The target is a minor tail protein from an unclassified Rimavirus, possibly just one domain of it.

Target sequence: MAYNETPSDWKVTMKKADKIALGYILSTAALSGIFIIKGYVQHRAAQKELQTEIDAKRHATATVLKMFLEDKIRTQEEFEREYQFAYMTYRYNR

Starting minibinder sequence: NNSSSSSSKERRRLIKAMIDVVVDLLKEQGLNTPLVQAFIELAEKARYLEEHEDEDDDDDKREEILEEIITALKAILVLLEAEEDDDD

Backbone model:
Amino acid sequence: MAYNETPSDWKVTMKKADKIALGYILSTAALSGIFIIKGYVQHRAAQKELQTEIDAKRHATATVLKMFLEDKIRTQEEFEREYQFAYMTYRYNR
Amino acid sequence: NNSSSSSSKERRRLIKAMIDVVVDLLKEQGLNTPLVQAFIELAEKARYLEEHEDEDDDDDKREEILEEIITALKAILVLLEAEEDDDD
């Protein structure tokens, strides 16, 4: 009884493992959301330096999200590499 | 013998990393938009189904949640690209 691996294309049939992994990932995101509201008030105190950071993260996030939706990124290592490249290019080459 | 990491395992890690990054970004911007709220509620629904999925599974529900996650990520991408347009 081995793992039944889902195909590489996540648009295909979801297996139990993919569903469980997706639920686990979304659960982590959900727990973080509760703390967002409380941190919002304190976030404003350091806004200026964080705006540059936020802009770089927004660019990197958009870049890798687009690549993911185009099926150009398939592993966490690729995601982290592309994210860091986009972040560093934006932050320090602009 | 290839270093063929399980593509299913890698895809799960990728999706987790993506969601974490999106949530972190939305927190730092202080956004409390309907999109952010819907994304968080979607994540909670998915977690609940995973914890109680063991019996009379509804495959349609699981696929709906997956499709909703993809739709939310597409909407977030549009939002993020609109923010970049402000830079002229």

Every structure and outcome here comes from computation, and no affinity has been measured.

## Round 1: E50R and I70R

Problem: Binder Glu50, in helix 2, has no steady target contact, while Ile70, in helix 3, grazes target Leu69. Do E50R and I70R raise, lower or preserve predicted binding?

Solution: They lower it sharply, and no reliable complex emerges. Putting a charge at hydrophobic position 70 may disturb packing, though either swap could be responsible. The starting design remains the parent sequence.

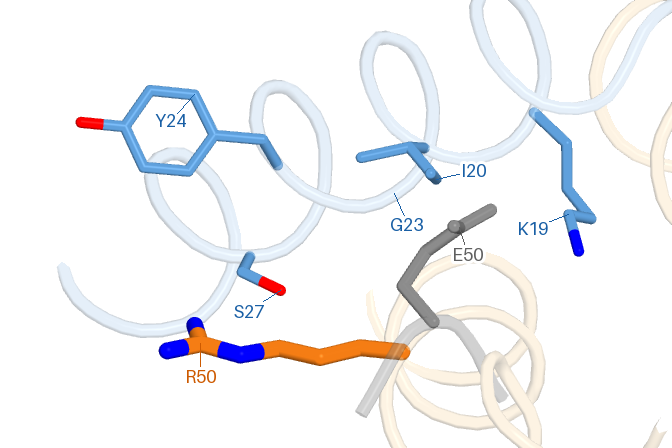
E50R overlaid on the parent's pose near target Lys19, Ile20 and Tyr24, with the old side chain gray, the new one orange and target residues blue. Only one of the repeated predictions is pictured each time, with dashes for its possible hydrogen bonds; the discussion ignores those that don't recur across predictions.

## Round 2: V23E and L73Y

Problem: Binder Val23, in helix 1, makes no lasting target contact, and Leu73, in helix 3, rests against target Leu65. Would you expect V23E with L73Y to push affinity up or down?

Solution: Down, in the prediction, so both are dropped. Tyr73 adds contact with target Leu69 and a hydrogen bond to the Leu65 backbone, while Glu23 stays unengaged. The binder shifts: its Asp24 gains a salt bridge to target Lys57, but its Gln29 leaves target Ile54 and its Leu80 leaves target Arg58 and Thr61. Those losses may outweigh the gains.

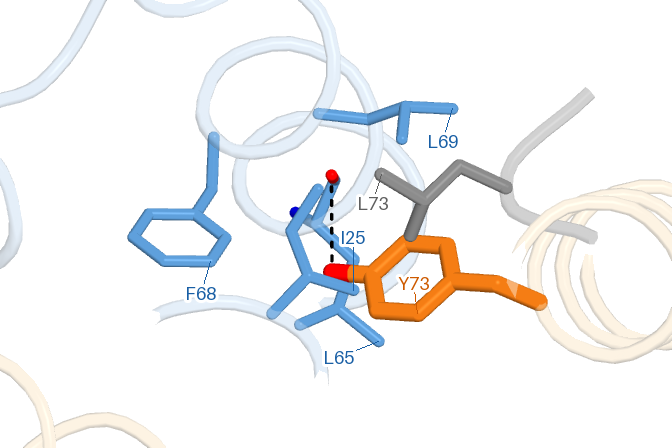
L73Y beside target Leu65, Phe68 and Leu69.

## Round 3: R62E

Problem: Binder Arg62, in helix 3, has no regular partner on the target. Predict the effect of R62E on complex formation.

Solution: Complex formation is predicted to be about the same, and the parent sequence stays. The pose moves, but Glu62 also finds no partner, which probably explains why reversing the charge matters little.

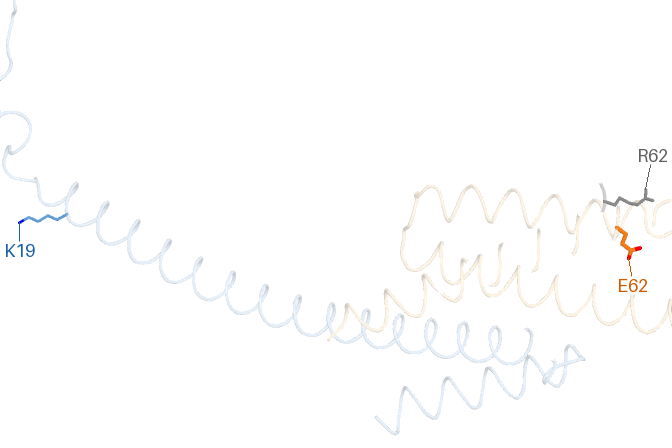
R62E with target Lys19.

## Round 4: E53Q

Problem: Binder Glu53 lies in a loop, without steady target contact. Does E53Q leave the target bound more firmly than the parent sequence does?

Solution: No, about as firmly in the model, and the swap is not kept. Despite a shift in pose, Gln53 is likewise clear of the target, so this charge seems unimportant.

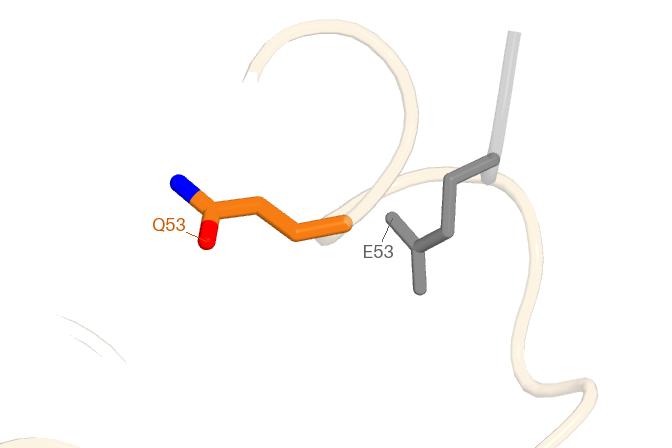
E53Q with the old binder overlaid on the new pose and no target residue near enough to draw.

## Round 5: E83Q

Problem: Binder Glu83, in helix 3, lies against target Arg58. Is binding preserved in the E83Q variant?

Solution: It is predicted to be preserved and improved, making this the new parent sequence. Gln83 still meets Arg58, and the pose shifts. The contacts don't explain the gain, though a neutral amide may ease repulsion within the binder's acidic tail.

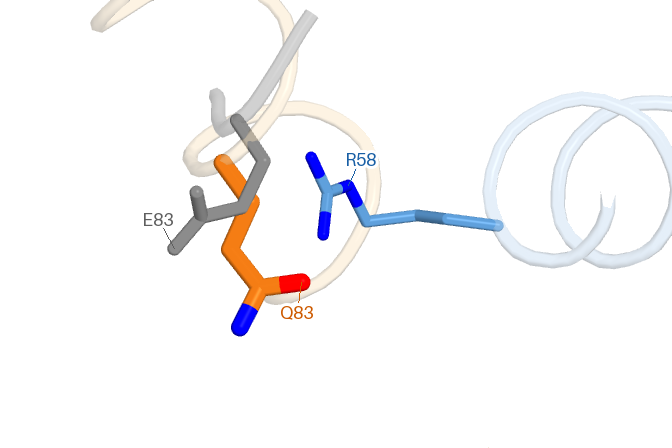
E83Q next to target Arg58.

## Round 6: M18L and V22T

Problem: In binder helix 1, Met18 contacts target Phe68 and Phe79, and Val22 brushes target Thr61. Indicate whether M18L with V22T raises, lowers or preserves binding.

Solution: The pair raises predicted binding, and both swaps join the parent sequence. Leu18 keeps both aromatic partners and adds target Val64, while Thr22 still only skims Thr61. Branched leucine may fill this hydrophobic patch better, but its share of the gain is not isolated.

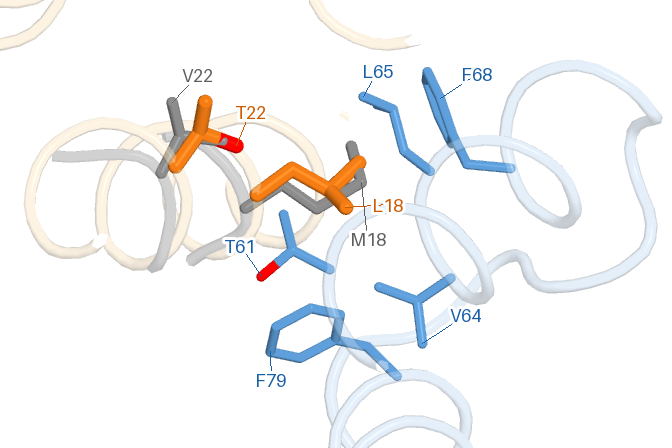
M18L and V22T with target Thr61, Val64, Leu65, Phe68 and Phe79.

## Round 7: E28L and L73M

Problem: Binder Glu28, in helix 1, forms a salt bridge with target Lys57, and binder Leu73 touches target Leu65. In your opinion, do E28L and L73M push affinity up or down?

Solution: Predicted affinity goes up, and both are carried forward. Leu28 trades the salt bridge for contact with target Leu50 and Ile54. Flexible Met73 keeps Leu65 and also reaches target Phe68. Both extend hydrophobic coverage, so either or both could account for the gain.

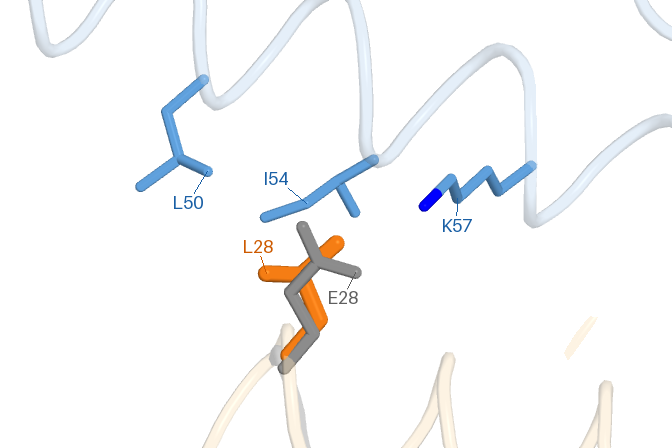
E28L with target Leu50, Ile54 and Lys57.

## Round 8: S6Q and D24E

Problem: Neither Ser6 nor Asp24, both in binder helix 1, contacts the target consistently. Predict how S6Q with D24E affects complex formation.

Solution: It is predicted to be essentially unaffected, so neither is kept. Gln6 stays free, while the longer Glu24 forms a salt bridge with target Lys57. Competition from water may leave such an ion pair worth little.

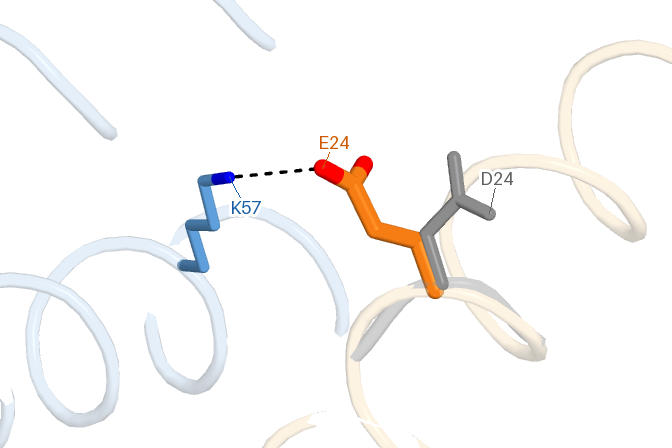
D24E beside target Lys57.

## Round 9: E10D and L14K

Problem: In binder helix 1, Glu10 touches target Thr75, and Leu14 nestles among target Phe68, Ile73, Arg74, Thr75 and Phe79. Is the target held more firmly after E10D and L14K?

Solution: No, far less firmly by prediction, and the parent sequence stands. The variant has no dependable placement on the target. Burying lysine's charge in a largely hydrophobic pocket is the likely cost, though the shorter Asp10 may contribute.

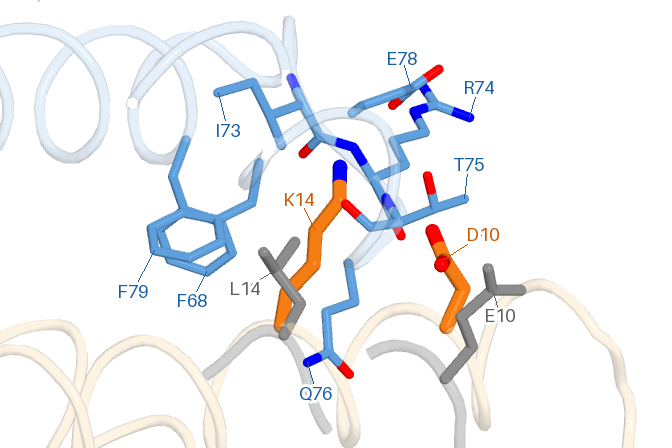
L14K and E10D overlaid on the parent's pose near target Phe68, Ile73, Arg74, Thr75 and Phe79.

## Round 10: L14Q

Problem: Binder Leu14 occupies that same pocket between target Phe68, Phe79 and the Ile73 to Thr75 loop. Is binding preserved with L14Q alone?

Solution: No, predicted binding is greatly reduced, and the swap is discarded. Again no trustworthy complex forms. Even a neutral polar side chain fares badly, suggesting that this pocket needs a hydrophobic occupant.

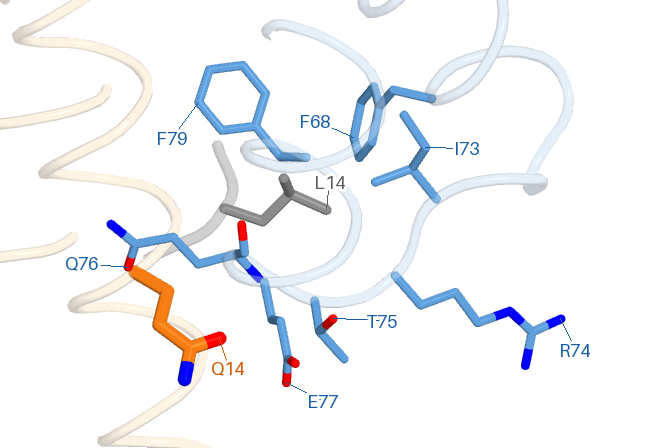
L14Q overlaid on the parent's pose near target Phe68, Ile73, Arg74, Thr75 and Phe79.

## Round 11: E81S and D87E

Problem: In binder helix 3, Glu81 lightly touches target Lys66. Binder Asp87 forms a salt bridge with target Arg58 and sits near the like charge of target Asp55. Do E81S and D87E raise, lower or preserve binding?

Solution: They lower predicted binding steeply, leaving the pose uncertain, and are dropped. Serine may weaken the helix, or the longer Glu87 may approach Asp55 too closely, but the contacts do not settle the cause.

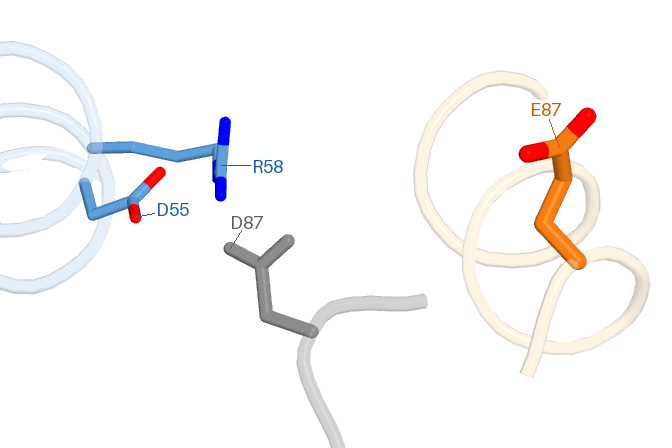
D87E overlaid on the parent's pose with target Asp55 and Arg58.

## Round 12: D24E and D88N

Problem: Binder Asp24 and the terminal Asp88 both lack steady target contacts. Which way would D24E with D88N move affinity?

Solution: Neither way, the model suggests, so the parent sequence is unchanged. Neither new residue engages the target. The Glu24 salt bridge from round 8 is absent, implying that it is marginal.

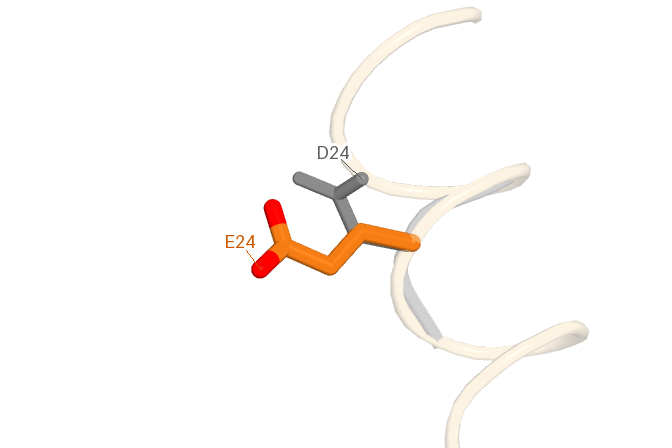
D24E, with no target residue close enough to show.

## Round 13: Q29L and E84R

Problem: Binder Gln29, in helix 1, leans on target Ile54. Binder Glu84, in helix 3, contacts target Arg58 and hydrogen bonds to both the side chain and backbone of target His59. Predict the effect of Q29L with E84R on complex formation.

Solution: It is predicted to be strongly disfavored, and neither swap stays. Leu29 only grazes Ile54, and Arg84 loses the hydrogen bonds, scarcely reaching Arg58 and His59. A positive charge probably suits this basic patch poorly, although both positions lose contact.

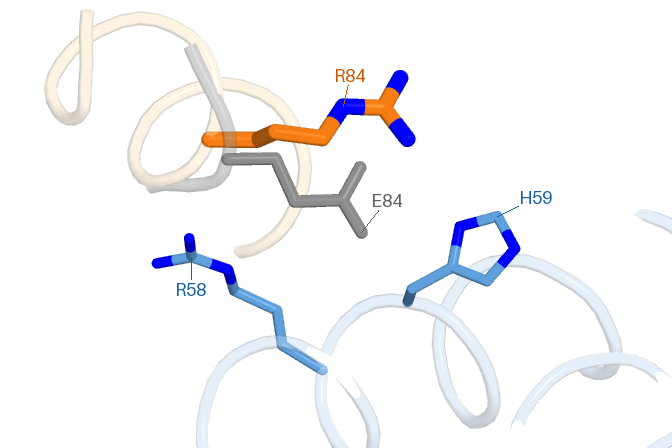
E84R with target Arg58 and His59, the old binder overlaid on the new pose.

## Round 14: E10Q and V21A

Problem: Binder Glu10 meets target Thr75, and Val21, further along helix 1, sits against target Phe79 and Tyr83. Do E10Q and V21A give a firmer hold than the parent sequence?

Solution: No, the predicted hold is much weaker, with no credible pose, and both are set aside. Alanine may leave a gap beside the two aromatic rings, but an effect of Gln10 cannot be excluded.

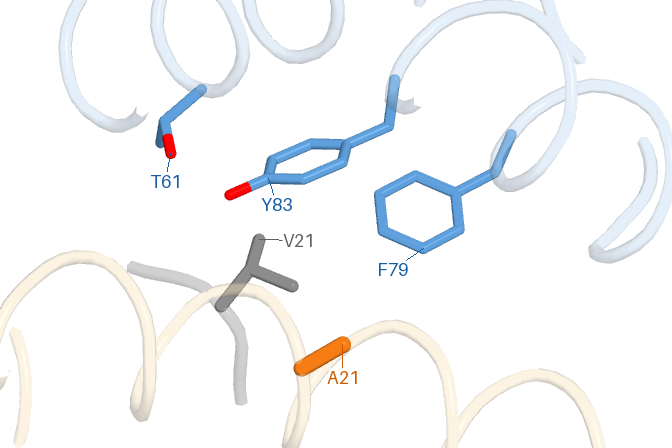
V21A overlaid on the parent's pose with target Thr61, Phe79 and Tyr83.

## Round 15: L18F and L77F

Problem: Binder Leu18 contacts target Val64, Leu65, Phe68 and Phe79, while Leu77, in helix 3, contacts target Ala62 and Lys66. Does binding survive L18F with L77F?

Solution: Predicted binding falls heavily, so both leucines remain. Phe18 keeps the same partners, and Phe77 retains Ala62 but exchanges Lys66 for target Thr61 and Leu65. Binder Leu14, Ile15 and Leu25 lose target Thr75, Phe68 and Thr61, respectively. The added bulk may wedge helix 1 away.

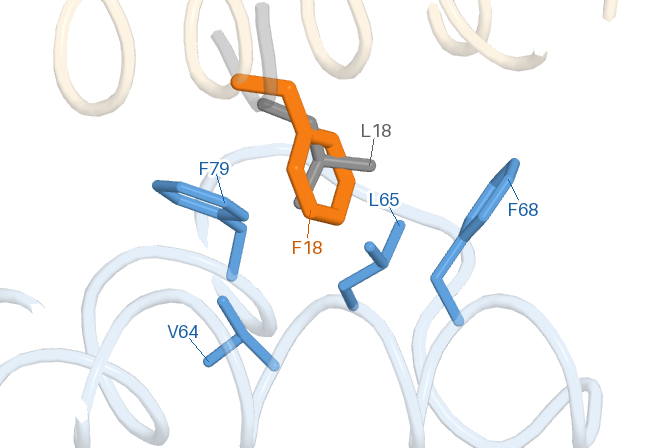
L18F among target Val64, Leu65, Phe68 and Phe79.

## Round 16: A17V and Q83D

Problem: Binder Ala17, in helix 1, fits against target Gln76 and Phe79, and binder Gln83 against target Arg58. Indicate whether A17V with Q83D raises, lowers or preserves binding.

Solution: The pair lowers predicted binding greatly and is not adopted. Both residues keep their partners, so the contacts offer no explanation. Valine may crowd a tight spot, and aspartate restores the negative charge removed in round 5.

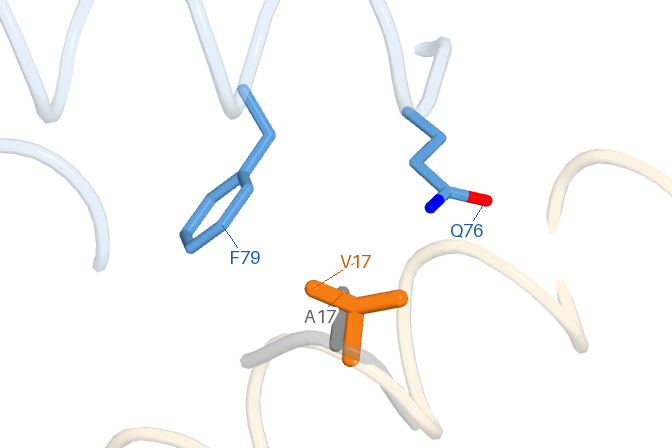
A17V against target Gln76 and Phe79.

## What the predictions favor

The best design comes from round 7 and carries M18L, V22T, E28L, L73M and E83Q. It is predicted to bind far better than the start, with a confidently modelled interface.

Final sequence: NNSSSSSSKERRRLIKALIDVTVDLLKLQGLNTPLVQAFIELAEKARYLEEHEDEDDDDDKREEILEEIITAMKAILVLLEAQEDDDD

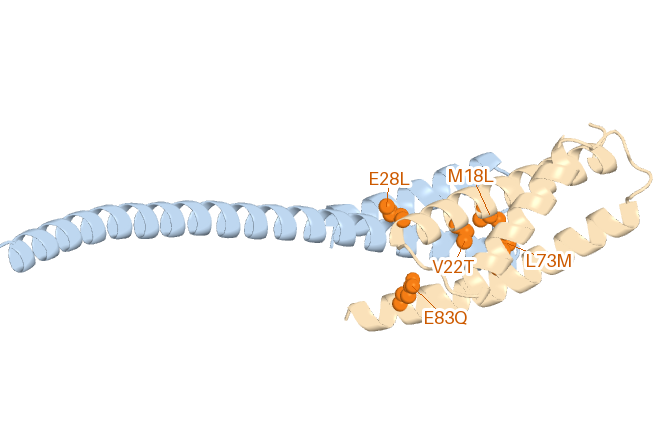
The final complex, with the target pale blue, the binder pale orange and side chains changed from the start as orange spheres.

The predictions favor a closely fitted hydrophobic face along binder helices 1 and 3. The clearest case is binder Leu14, beside target Phe68 and Phe79. Evidence from paired swaps also supports small Ala17, medium-sized Leu18, Val21 and Leu77, flexible Met73, and Leu28 reaching target Leu50 and Ile54.

Around target Arg58 and His59, the favored binder residues are neutral Gln83, hydrogen-bonding Glu84 and salt-bridging Asp87, though only position 83 is tested alone.

The predictions argue against polar residues at binder position 14 and, less directly, aromatic bulk at 18, 73 or 77, a smaller residue at 21, and positive charge at 70 or 84. Changing charges away from the interface at 53 or 62, or adding a salt bridge from 24, brings little predicted benefit.